The target is an Mth938-like domain-containing protein from Thermodesulfobacteriota, and the chain shown may be only one of its domains. The binder is an antibody Fv, a VH paired with a VL, and residues are numbered sequentially along each chain.

Target sequence: MAHIDDYSFGSMTIDGHAFHEDVTIVRGKAAGGWWRKSGHLAGIQDLKDVVAARPKVLVLGTGSSGLLQIDPALPGLLREQGIELIAQPTPQAVATFNRLAQQSLDVAGAFHLTC

The site the antibody faces is a patchwork of strands, helix and loops. Strand residues D5 and D6 bring negative charge, with Y7 and S8 beside them in sequence. F9 and G10 follow in a loop, and H20 and E21 lie in another. P91, V94 and A95 come from a helix, while T114 and C115 sit near the chain's end. A binder therefore meets acid, aromatic and greasy surface, and exposed backbone, all in one footprint.

What each substitution does is inferred from how a structure prediction model scores the interface, so structures and outcomes alike are computed, not measured.

Starting design, VH then VL: VH: QVQLKQSGPGLVAPSQSLSITCTVSGFSLTRKLMSWVRQPPGKGLEWLGVIASYGEEFYNSALKSRLTISKDNSKSQVFLKMNSLQSEDTARYYCASPTHARGYFDYWGQGTSVTVSA VL: DVLMTQSPLSLPVSLGDQASISCRSSQSLLIGEGFNHLEWYLQKPGQSPKLLIYKVSKRASGVPNRFSGSGSGTDFTLKISRVEAEDLGVYYCFQKLFLPLTFGGGTKLEIK

Modelled complex:
């Protein structure tokens, strides 16, 4: 399972690799370049790779201050796919992701790294 | 090897604008963020702002109305502009980068000494 | 704003002494079970600042093991077990989690 080693404003280290852009972790693989059609709103269209992997849980980091908004339909649409959404400000989301991954839960992550 | 080279004026008249260029080598700006930090003579370090990899800009709120940070990824350059300079803005100005997965300011430019004449 | 308070502001030492520098943040820098987002920088006379310690206690490349960092949450300490001439300069703590990003006021390490 992937492990988040560090987070700071605009920066995340995952398995020893630095990312300075928004990042996903899917099936234990981190990838930068997580892009949303609306930069301030996360919707199901922004999470196609996550949905395709069918994790049990998605941990969504909403930025250092939690300012990334979530499409009100997103939790329900993920639940229809069998995916529980946990959305938190990114500092807290990092801790949640690492805890669930350490417990061997099938968890994916999507993290906004700035505000 | 990573290098941050700075250029810009050393002496600026009051109420004028400051422009400093930070040219990076050894990594691509496209996926990196860059900060600006200043240090008045004999004083401590003050973070001014950062430009993130997607071009978003975040500023120290105390200076926000006078600061602009921008970049040109194709030229490997990051820019600091500050308007309406006063004598209190006399300082050494640094660009800095968290290029490797360690510190937030792994690499620093050599600094640009800016004096605002009275 | 997260205030970073260093003490002492000036620390005169003899070569070979142990030195201890304190940094206190106005907010906890601990996230979850082990993320403390506190760094130390050293600025030698006439030079740019350089990273000394990251993640509270991890030495940057080339930093001698006489430097050690410790602490958690709001209280952090940098120690130098045997001060050498190369260690003279101003030490800054720094938090990288909350905007605005903030440095401590600095501690000048100098020879008596």
């Amino acid at each position: 399972m992937a492990h988040i080693d560090d987070y700071s404003f605009g920066s995340m280290t995952i398995d020893g690799h630095a990312f300075h852009e928004d990042v996903t972790i899917v099936r234990g693989k981190a990838a930068g370049g997580w892009w949303r059609k609306s930069g301030h709103l996360a919707g199901i269209q922004d999470l196609k790779d996550v949905v395709a992997a069918r994790p049990k849980v998605l941990v969504l980091g909403t930025g250092s201050s939690g300012l990334l908004q979530i499409d009100p339909a997103l939790p329900g649409l993920l639940r229809e796919q069998g995916i529980e959404l946990i959305a938190q400000p990114t500092p807290q989301a990092v801790a949640t992701f690492n805890r669930l991954a350490q417990q061997s839960l099938d968890v994916a992550g999507a993290f906004h790294l700035t505000c | 090897q990573v290098q941050l080279k700075q250029s810009g004026p050393g002496l600026v008249a009051p109420s004028q604008s400051l422009s400093i260029t930070c040219t990076v080598s050894g990594f691509s700006l496209t996926r990196k963020l860059m900060s600006w930090v200043r240090q008045p003579p004999g004083k401590g370090l003050e973070w001014l702002g950062v430009i993130a990899s997607y071009g978003e800009e975040f500023y120290n709120s105390a200076l926000k109305s006078r600061l602009t940070i921008s970049k040109d990824n194709s030229k490997s350059q990051v820019f600091l502009k500050m308007n309406s300079l006063q004598s209190e803005d006399t300082a050494r100005y640094y660009c800095a980068s968290p290029t490797h997965a360690r510190g937030y300011f792994d690499y620093w430019g050599q600094g640009t000494s800016v004096t605002v004449s009275a | 704003d997260v205030l970073m308070t260093q003490s002492p502001l000036s620390l005169p030492v003899s070569l070979g002494d142990q030195a201890s520098i304190s940094c206190r943040s106005s907010q906890s820098l601990l996230i979850g079970e082990g993320f403390n987002h506190l760094e130390w920088y050293l600025q030698k006379p006439g030079q740019s600042p350089k990273l000394l310690i990251y993640k509270v206690s991890k030495r940057a490349s080339g930093v001698p093991n006489r430097f050690s960092g410790s602490g958690s949450g709001t209280d952090f300490t940098l120690k130098i077990s045997r001060v050498e001439a190369e260690d003279l300069g101003v030490y800054y703590c720094f938090q990288k989690l909350f905007l605005p990003l903030t440095f401590g006021g600095g501690t000048k390490l100098e020879i008596k």

Each round tests one or more substitutions on the working design, which changes only when a round ranks higher.

Round one makes E56D/Y104R in VH, at CDR-H2 and CDR-H3. What happens when an acid gets shorter and an aromatic ring gives way to a positive charge?

Result: the modelled interaction is essentially unchanged, and the working design stays as it is. E56 hydrogen-bonds to target T114, and Y104 lies against target S8 while its side chain bonds to the backbone of F9. D56 and R104 hold none of this, and VL K96 also loses its salt bridge with target D6. VL I31 and L99 gain packing on V94 and C115, which may offset the losses, though the contacts don't settle it.

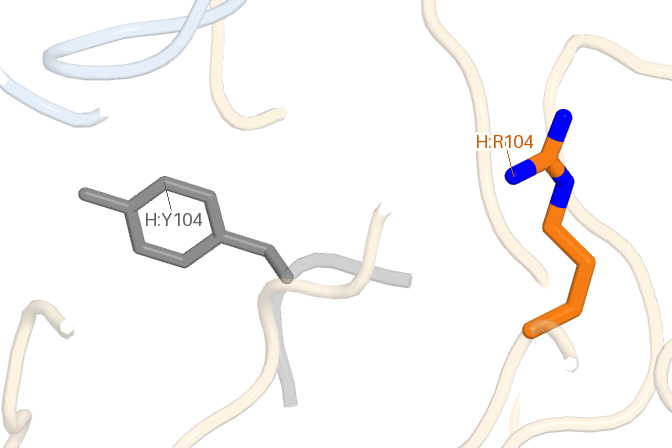
VH Y104R, with the old side chain in gray and the new one in orange; no target residue, which would be blue, is close enough to be drawn. Here and below, any dashes link polar atoms that lie close in one sampled model; the text goes by what most predictions agree on, which may be fewer bonds.

Round two makes L33S/Y54N in VH, at CDR-H1 and CDR-H2. Can smaller, more polar side chains do the work of a leucine and a tyrosine?

Result: the pair ranks far lower and is dropped. In the working design L33 rests on target G10 and H20, while Y54 covers E21 and bonds to the backbone of W34. With both changed, the model no longer settles on a reliable arrangement, so there are no new contacts to read. Losing nonpolar surface at both positions is a plausible reason, but the round can't divide the blame.

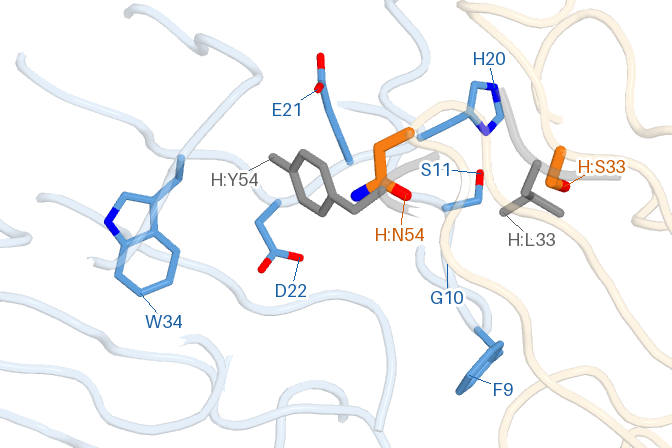
VH Y54N and L33S, shown with target F9, G10, S11, H20, E21, D22 and W34.

Round three moves to CDR-L1 with I31Q/H37S in VL. One greasy residue becomes an amide, and a histidine shrinks to serine. Does the interface gain or lose?

Result: this version comes out ahead in the prediction, and both substitutions are carried forward. I31 only packs against target P91. Q31 reaches both P91 and Y7, and its side chain bonds to the Y7 backbone. H37 gives up its hydrogen bonds to D6 and the Y7 backbone, and S37 makes only slight contact with Y7. The amide's ability to pack and hydrogen-bond at once may explain the gain, though the two changes are not separated.

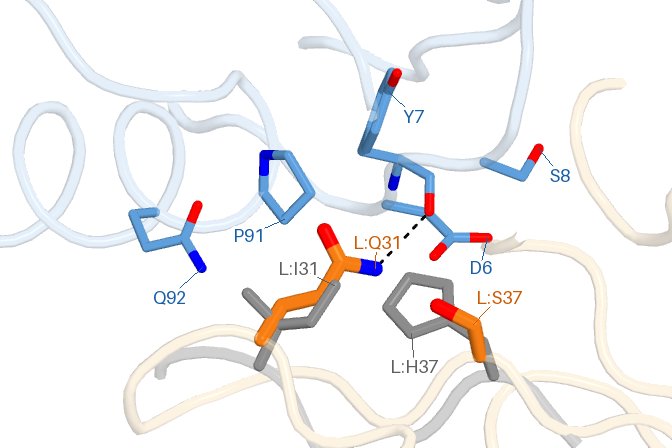
VL I31Q and H37S, shown with target D6, Y7, S8, P91 and Q92.

Round four makes R31Y in VH, in CDR-H1. The arginine forms a salt bridge with target E21. Is that charge worth keeping?

Result: the prediction shows no real difference, and R31 stays. Y31 loses the salt bridge and only grazes H20 and E21. The likely reading is that this charge pairing adds little to the modelled interaction, and that a neutral ring is tolerated here.

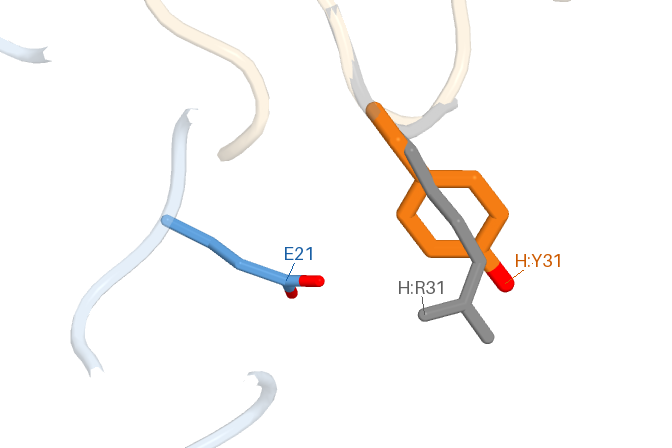
VH R31Y, shown with target E21.

Round five combines Y104Q in VH, in CDR-H3, with K55R in VL, in CDR-L2. What does swapping a ring for an amide, and one positive side chain for another, do?

Result: the modelled interaction gets weaker, and neither substitution is kept. R55 does just what K55 did, bonding to the backbone of target D5 and lying against D6. Q104 loses the tyrosine's hold on S8 and F9. Elsewhere, VH L33 and V50 lose packing on H20 and F9, and the K96 salt bridge with D6 disappears. The missing ring is a natural suspect, but Y104R lost the same contacts in round one without a drop, so the cause stays open.

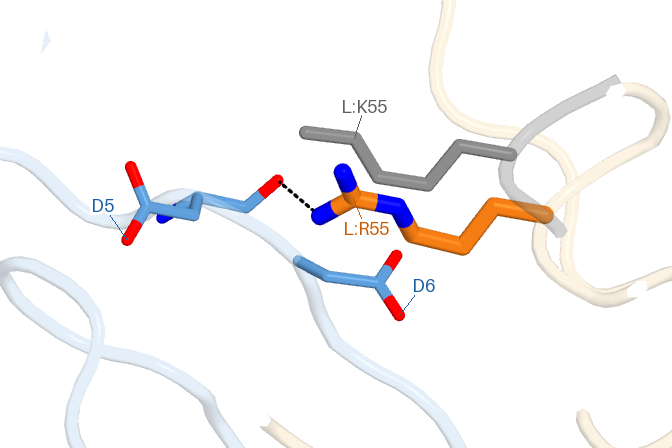
VL K55R, shown with target D5 and D6.

Round six pairs L33F in VH, in CDR-H1, with L101Q in VL, in CDR-L3. Does a bigger nonpolar residue at position 33 find more to hold?

Result: the pair ranks far worse and goes no further. L33 sits against target G10 and H20, while L101 has only light contact with F9. The model again fails to commit to a binding arrangement, so the new contacts can't be read. Phenylalanine may simply be too bulky for the space leucine fills, but L101Q changes at the same time and can't be excluded.

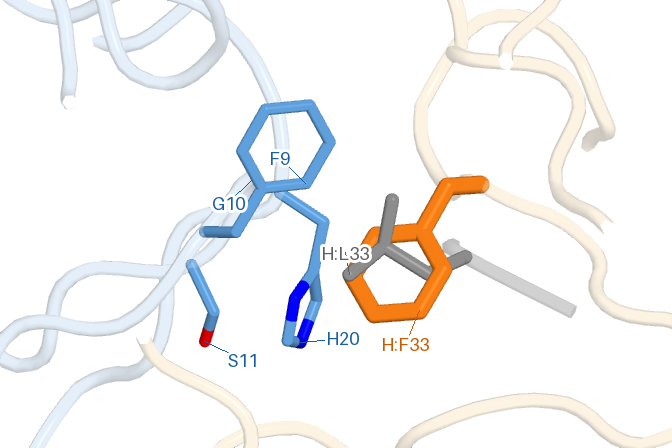
VH L33F, shown with target F9, G10, S11 and H20.

Round seven returns to VH position 31 with R31D alone. Tyrosine has already been tried there; what about reversing the charge?

Result: the design ranks lower, and R31 remains. The salt bridge with target E21 is gone, D31 makes only slight contact with H20, and neighboring L33 loses its packing on H20. Since neutral tyrosine costs nothing, the likely problem is the negative charge placed near E21, where like charges repel.

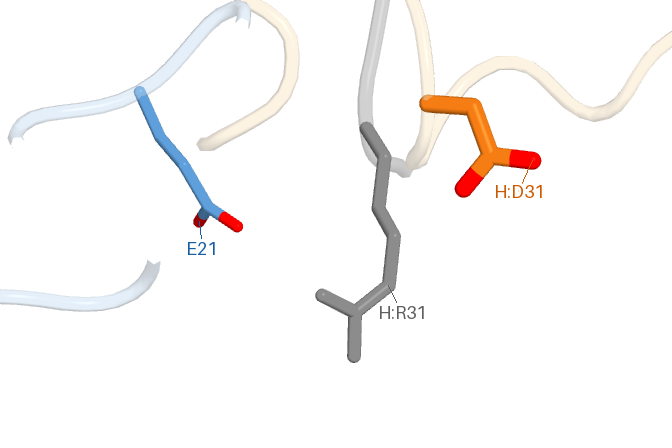
VH R31D, shown with target E21.

Round eight puts glutamine in two places: L33Q in VH, in CDR-H1, and K55Q in VL, in CDR-L2. Can an amide stand in for both a leucine and a lysine?

Result: the modelled interaction holds level, so the working design does not change. Q33 keeps the packing on target G10 and H20 and adds a side-chain bond to the F9 backbone. Q55 keeps the bond to the D5 backbone and the packing on D6, and adds a hydrogen bond to D6. Glutamine seems able to replace what is lost at both sites, but the added bonds bring no predicted advantage.

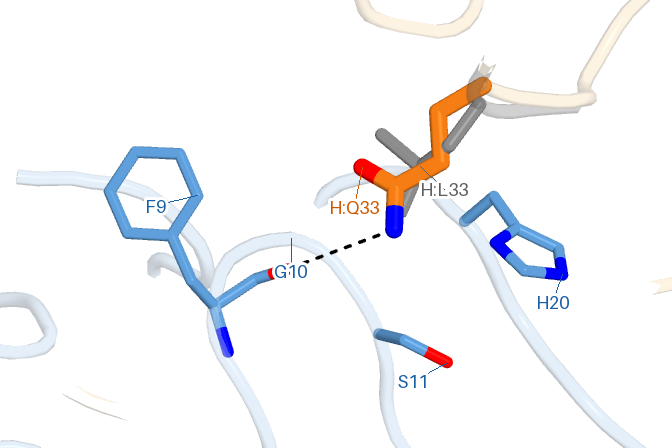
VH L33Q, shown with target F9, G10, S11 and H20.

Round nine makes P98L in VH, in CDR-H3, and K55L in VL, in CDR-L2. How do two leucines fare here?

Result: this version comes out behind, and both are discarded. P98 packs against target H20 and bonds to it through its own backbone; L98 keeps neither contact. L55 still lies against D6 but can't make the side-chain bond to the D5 backbone. VH Y104 also loses its hold on S8 and F9. A leucine side chain can't hydrogen-bond, which may hurt at 55, but the effects of the two substitutions remain tangled.

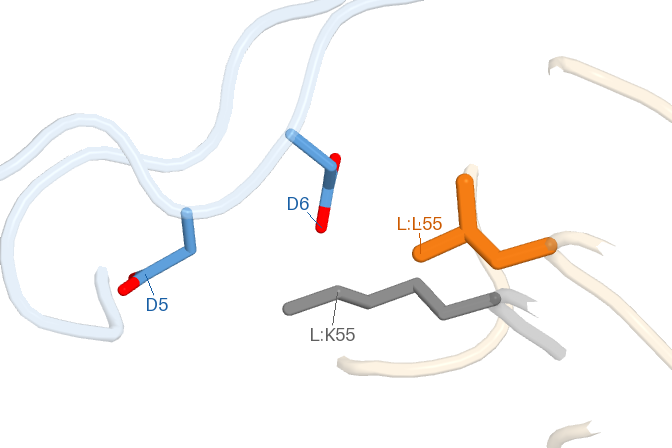
VL K55L, shown with target D5 and D6.

Round ten tries L33P in VH, by itself. Serine, phenylalanine and glutamine have all stood at this CDR-H1 position. What does proline do?

Result: the design ranks higher, and P33 joins the working design. This gain belongs to a single substitution, yet the contacts don't explain it. P33 still packs on target H20 but leaves G10, while K32, V50 and S53 lose contacts with H20 or F9. Proline restricts the backbone, so a steadier loop is possible, but that is only an inference.

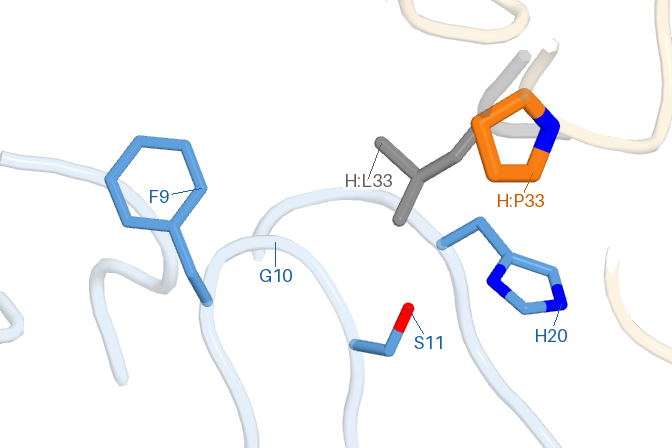
VH L33P, shown with target F9, G10, S11 and H20.

Round eleven makes A52F in VH, in CDR-H2, and N36T in VL, in CDR-L1. Neither original residue has a steady contact with the target. Can either position be put to use?

Result: the modelled interaction gets stronger, and both substitutions are carried forward. F52 now packs against target F9, G10 and T114. T36 remains without a steady contact, as N36 was. Elsewhere, VL G32 forms a backbone-to-backbone bond with P91, and L101 packs against F9. The new aromatic surface beside F9 is the likeliest source of the gain, though N36T has not been tested apart from it.

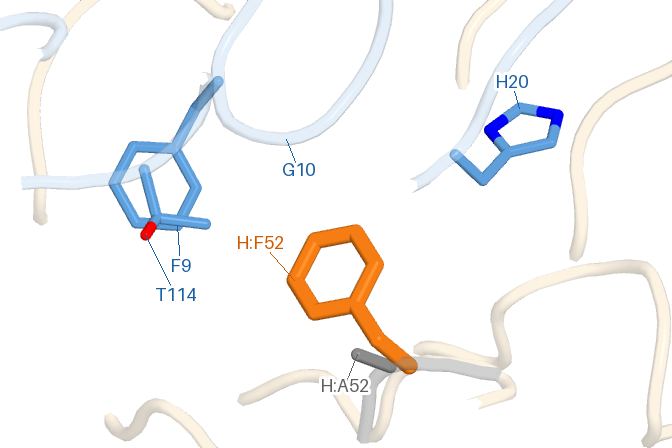
VH A52F, shown with target F9, G10, H20 and T114.

Round twelve makes L99G in VL, in CDR-L3. What is one leucine side chain worth when nothing else changes?

Result: the design ranks far worse, and L99 stays. The leucine packs against target F9, and glycine leaves only a trace of that contact. The disturbance spreads: VH P98 loses H20, VH Y104 loses S8, and VL Q31 loses Y7, while VL E33 gains packing on A95. Glycine has no side chain to cover the nonpolar ring of F9, which probably accounts for much of the fall.

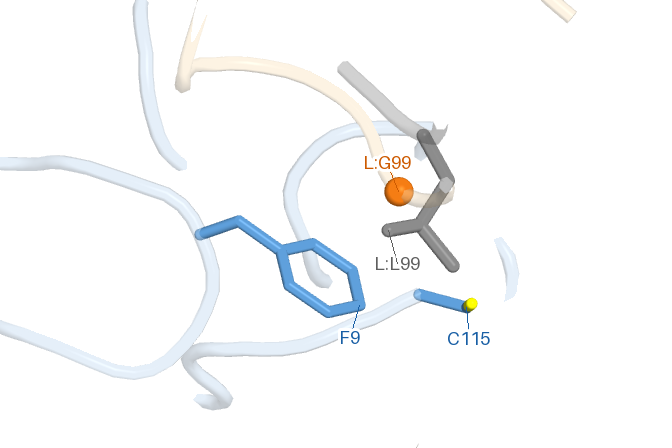
VL L99G, shown with target F9 and C115.

Round thirteen joins F52Y in VH, in CDR-H2, to G32L in VL, in CDR-L1. Does a hydroxyl on the ring, or a side chain where there was none, make a difference?

Result: the pair falls far behind in the prediction and is rejected. Y52 keeps the same packing on target F9, G10 and T114. L32 packs on Q92 but loses the backbone bond to P91. VH R31 regains its salt bridge with E21, and E56 its bond to T114, yet Y104 loses both S8 and F9. The bulk added at 32 may disturb the loop, but F52Y can't be cleared.

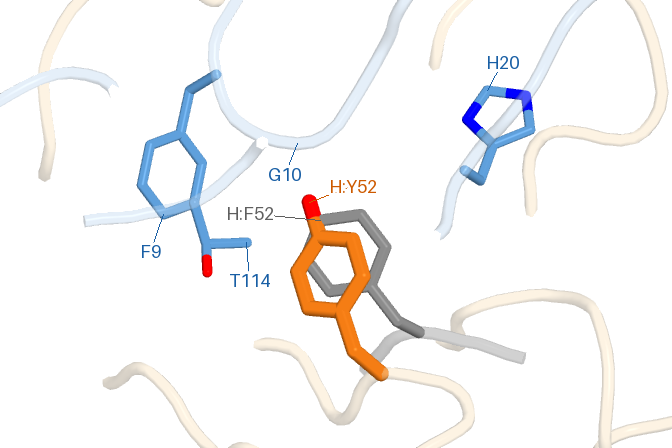
VH F52Y, shown with target F9, G10, H20 and T114.

Round fourteen tries F52Y again, now with R31H, so both substitutions are in VH. Does tyrosine do better in different company?

Result: the modelled interaction is again much weaker, and the working design keeps F52 and R31. Y52 retains all the packing of F52 and even adds a side-chain bond to the backbone of target F9. H31, like R31 in this design, makes only light contact. Y104 loses S8, and VL G32 loses its bond to P91. The extra hydroxyl may be unwelcome against this surface, since F52Y is common to both failures, but the local contacts don't show why.

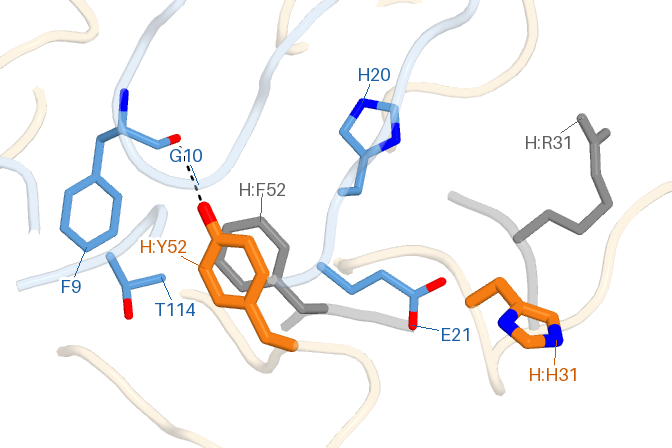
VH F52Y and R31H, shown with target F9, G10, H20, E21 and T114.

Round fifteen makes E33Q/K96N in VL, in CDR-L1 and CDR-L3. Both side chains lose their charge. Which contacts survive?

Result: the design ranks far lower, and neither substitution is adopted. Position 33 only brushes target A95, before and after. N96 keeps the packing on S8 and the backbone-to-backbone bond with F9, but not the salt bridge K96 makes with D6. Losing that positive charge opposite an acid is the probable cause, with E33Q still a possible contributor.

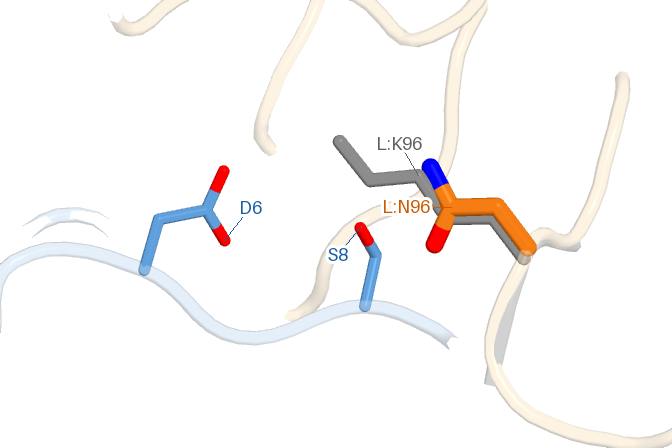
VL K96N, shown with target D6 and S8.

Round sixteen makes F35N/K96D in VL, again across CDR-L1 and CDR-L3. What if an aromatic goes and the lysine's charge is reversed?

Result: the modelled interaction gets weaker, and the pair is set aside. F35 packs against target D5, D6 and V94, whereas N35 has no steady contact. D96 keeps S8 and the F9 backbone bond but loses the salt bridge, placing an acid near D6. K55 forms its own salt bridge with D6, which may soften the loss. The round can't weigh the missing ring against the reversed charge.

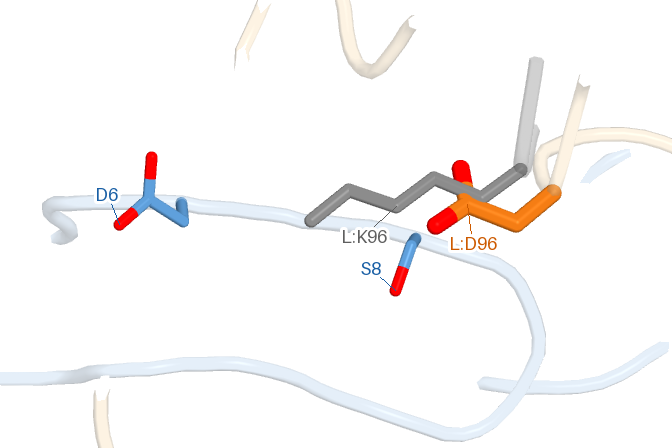
VL K96D, shown with target D6 and S8.

Round seventeen makes F52H/P98Q in VH, in CDR-H2 and CDR-H3. Can a smaller, more polar ring fill the place of phenylalanine?

Result: the pair ranks far worse and is not kept. H52 packs only on target G10, losing F9 and T114, and Q98 loses the proline's contact with H20. H100 and A101 gain backbone bonds to H20 and T13, but Y104 drops away from S8 and F9. Histidine's more polar ring probably suits F9 less well, though P98Q may share the blame.

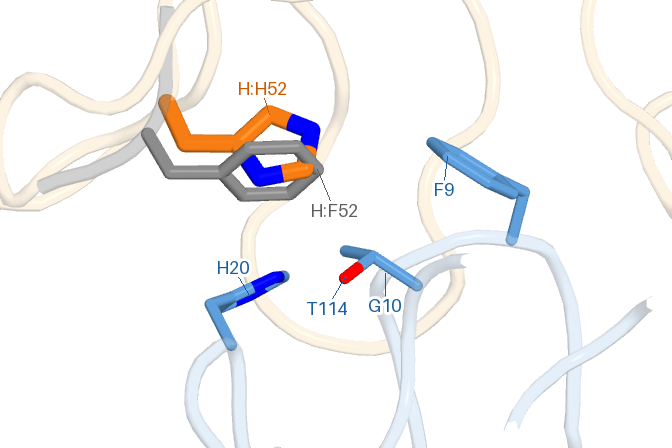
VH F52H, shown with target F9, G10, H20 and T114.

The overall best is therefore the working design from round eleven, carrying L33P/A52F in VH and I31Q/H37S/N36T in VL. It ranks far better than the starting design in the prediction; whether it binds in reality is unknown.

Final design, VH then VL: VH: QVQLKQSGPGLVAPSQSLSITCTVSGFSLTRKPMSWVRQPPGKGLEWLGVIFSYGEEFYNSALKSRLTISKDNSKSQVFLKMNSLQSEDTARYYCASPTHARGYFDYWGQGTSVTVSA VL: DVLMTQSPLSLPVSLGDQASISCRSSQSLLQGEGFTSLEWYLQKPGQSPKLLIYKVSKRASGVPNRFSGSGSGTDFTLKISRVEAEDLGVYYCFQKLFLPLTFGGGTKLEIK

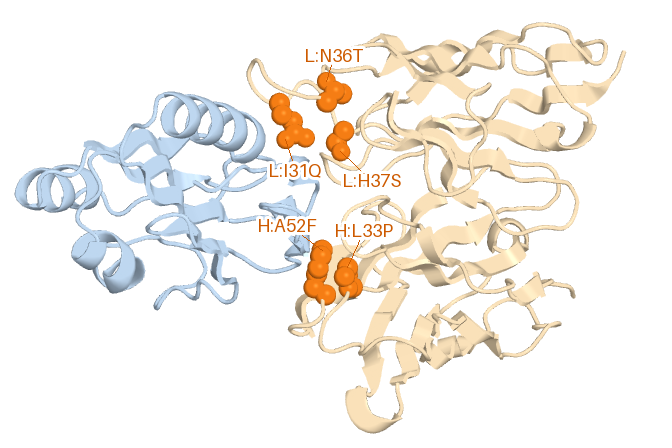
The whole final complex, with the target in pale blue, the binder in pale orange and the side chains that differ from the start as orange spheres.

What, then, does this target want from a binder? The predictions favor nonpolar surface around target F9. VL L99 is the clearest case, because trimming it alone is very costly. VH F52 belongs to the same cluster, and both tyrosine and histidine there appear only in pairs that rank far worse. At VH 33, proline is favored on its own evidence; glutamine is tolerated in a pair, while serine and phenylalanine sit in pairs that fail badly.

Facing target D5 and D6, the predictions favor a positive charge at VL 96, since both replacements lose the salt bridge and rank lower, though always with a partner. VL 55 seems to want a side chain that can hydrogen-bond: arginine and glutamine keep the D5 contact, and leucine does not. VL F35 offers an aromatic face to the same region, and VL Q31 combines packing with a bond to the Y7 backbone. VH P98 and Y104 are sensible to keep for their contacts with H20, S8 and F9, although Y104R once made no difference.

What should be avoided? Chiefly a negative charge at VH 31 near E21, where aspartate alone weakens the modelled interaction but tyrosine does not. An acid at VL 96, close to D6, looks similarly unwise. It is also risky to judge a substitution by its new contacts alone: Y52 keeps its packing in designs that fall far behind, while P33 gives up contacts in one that moves ahead.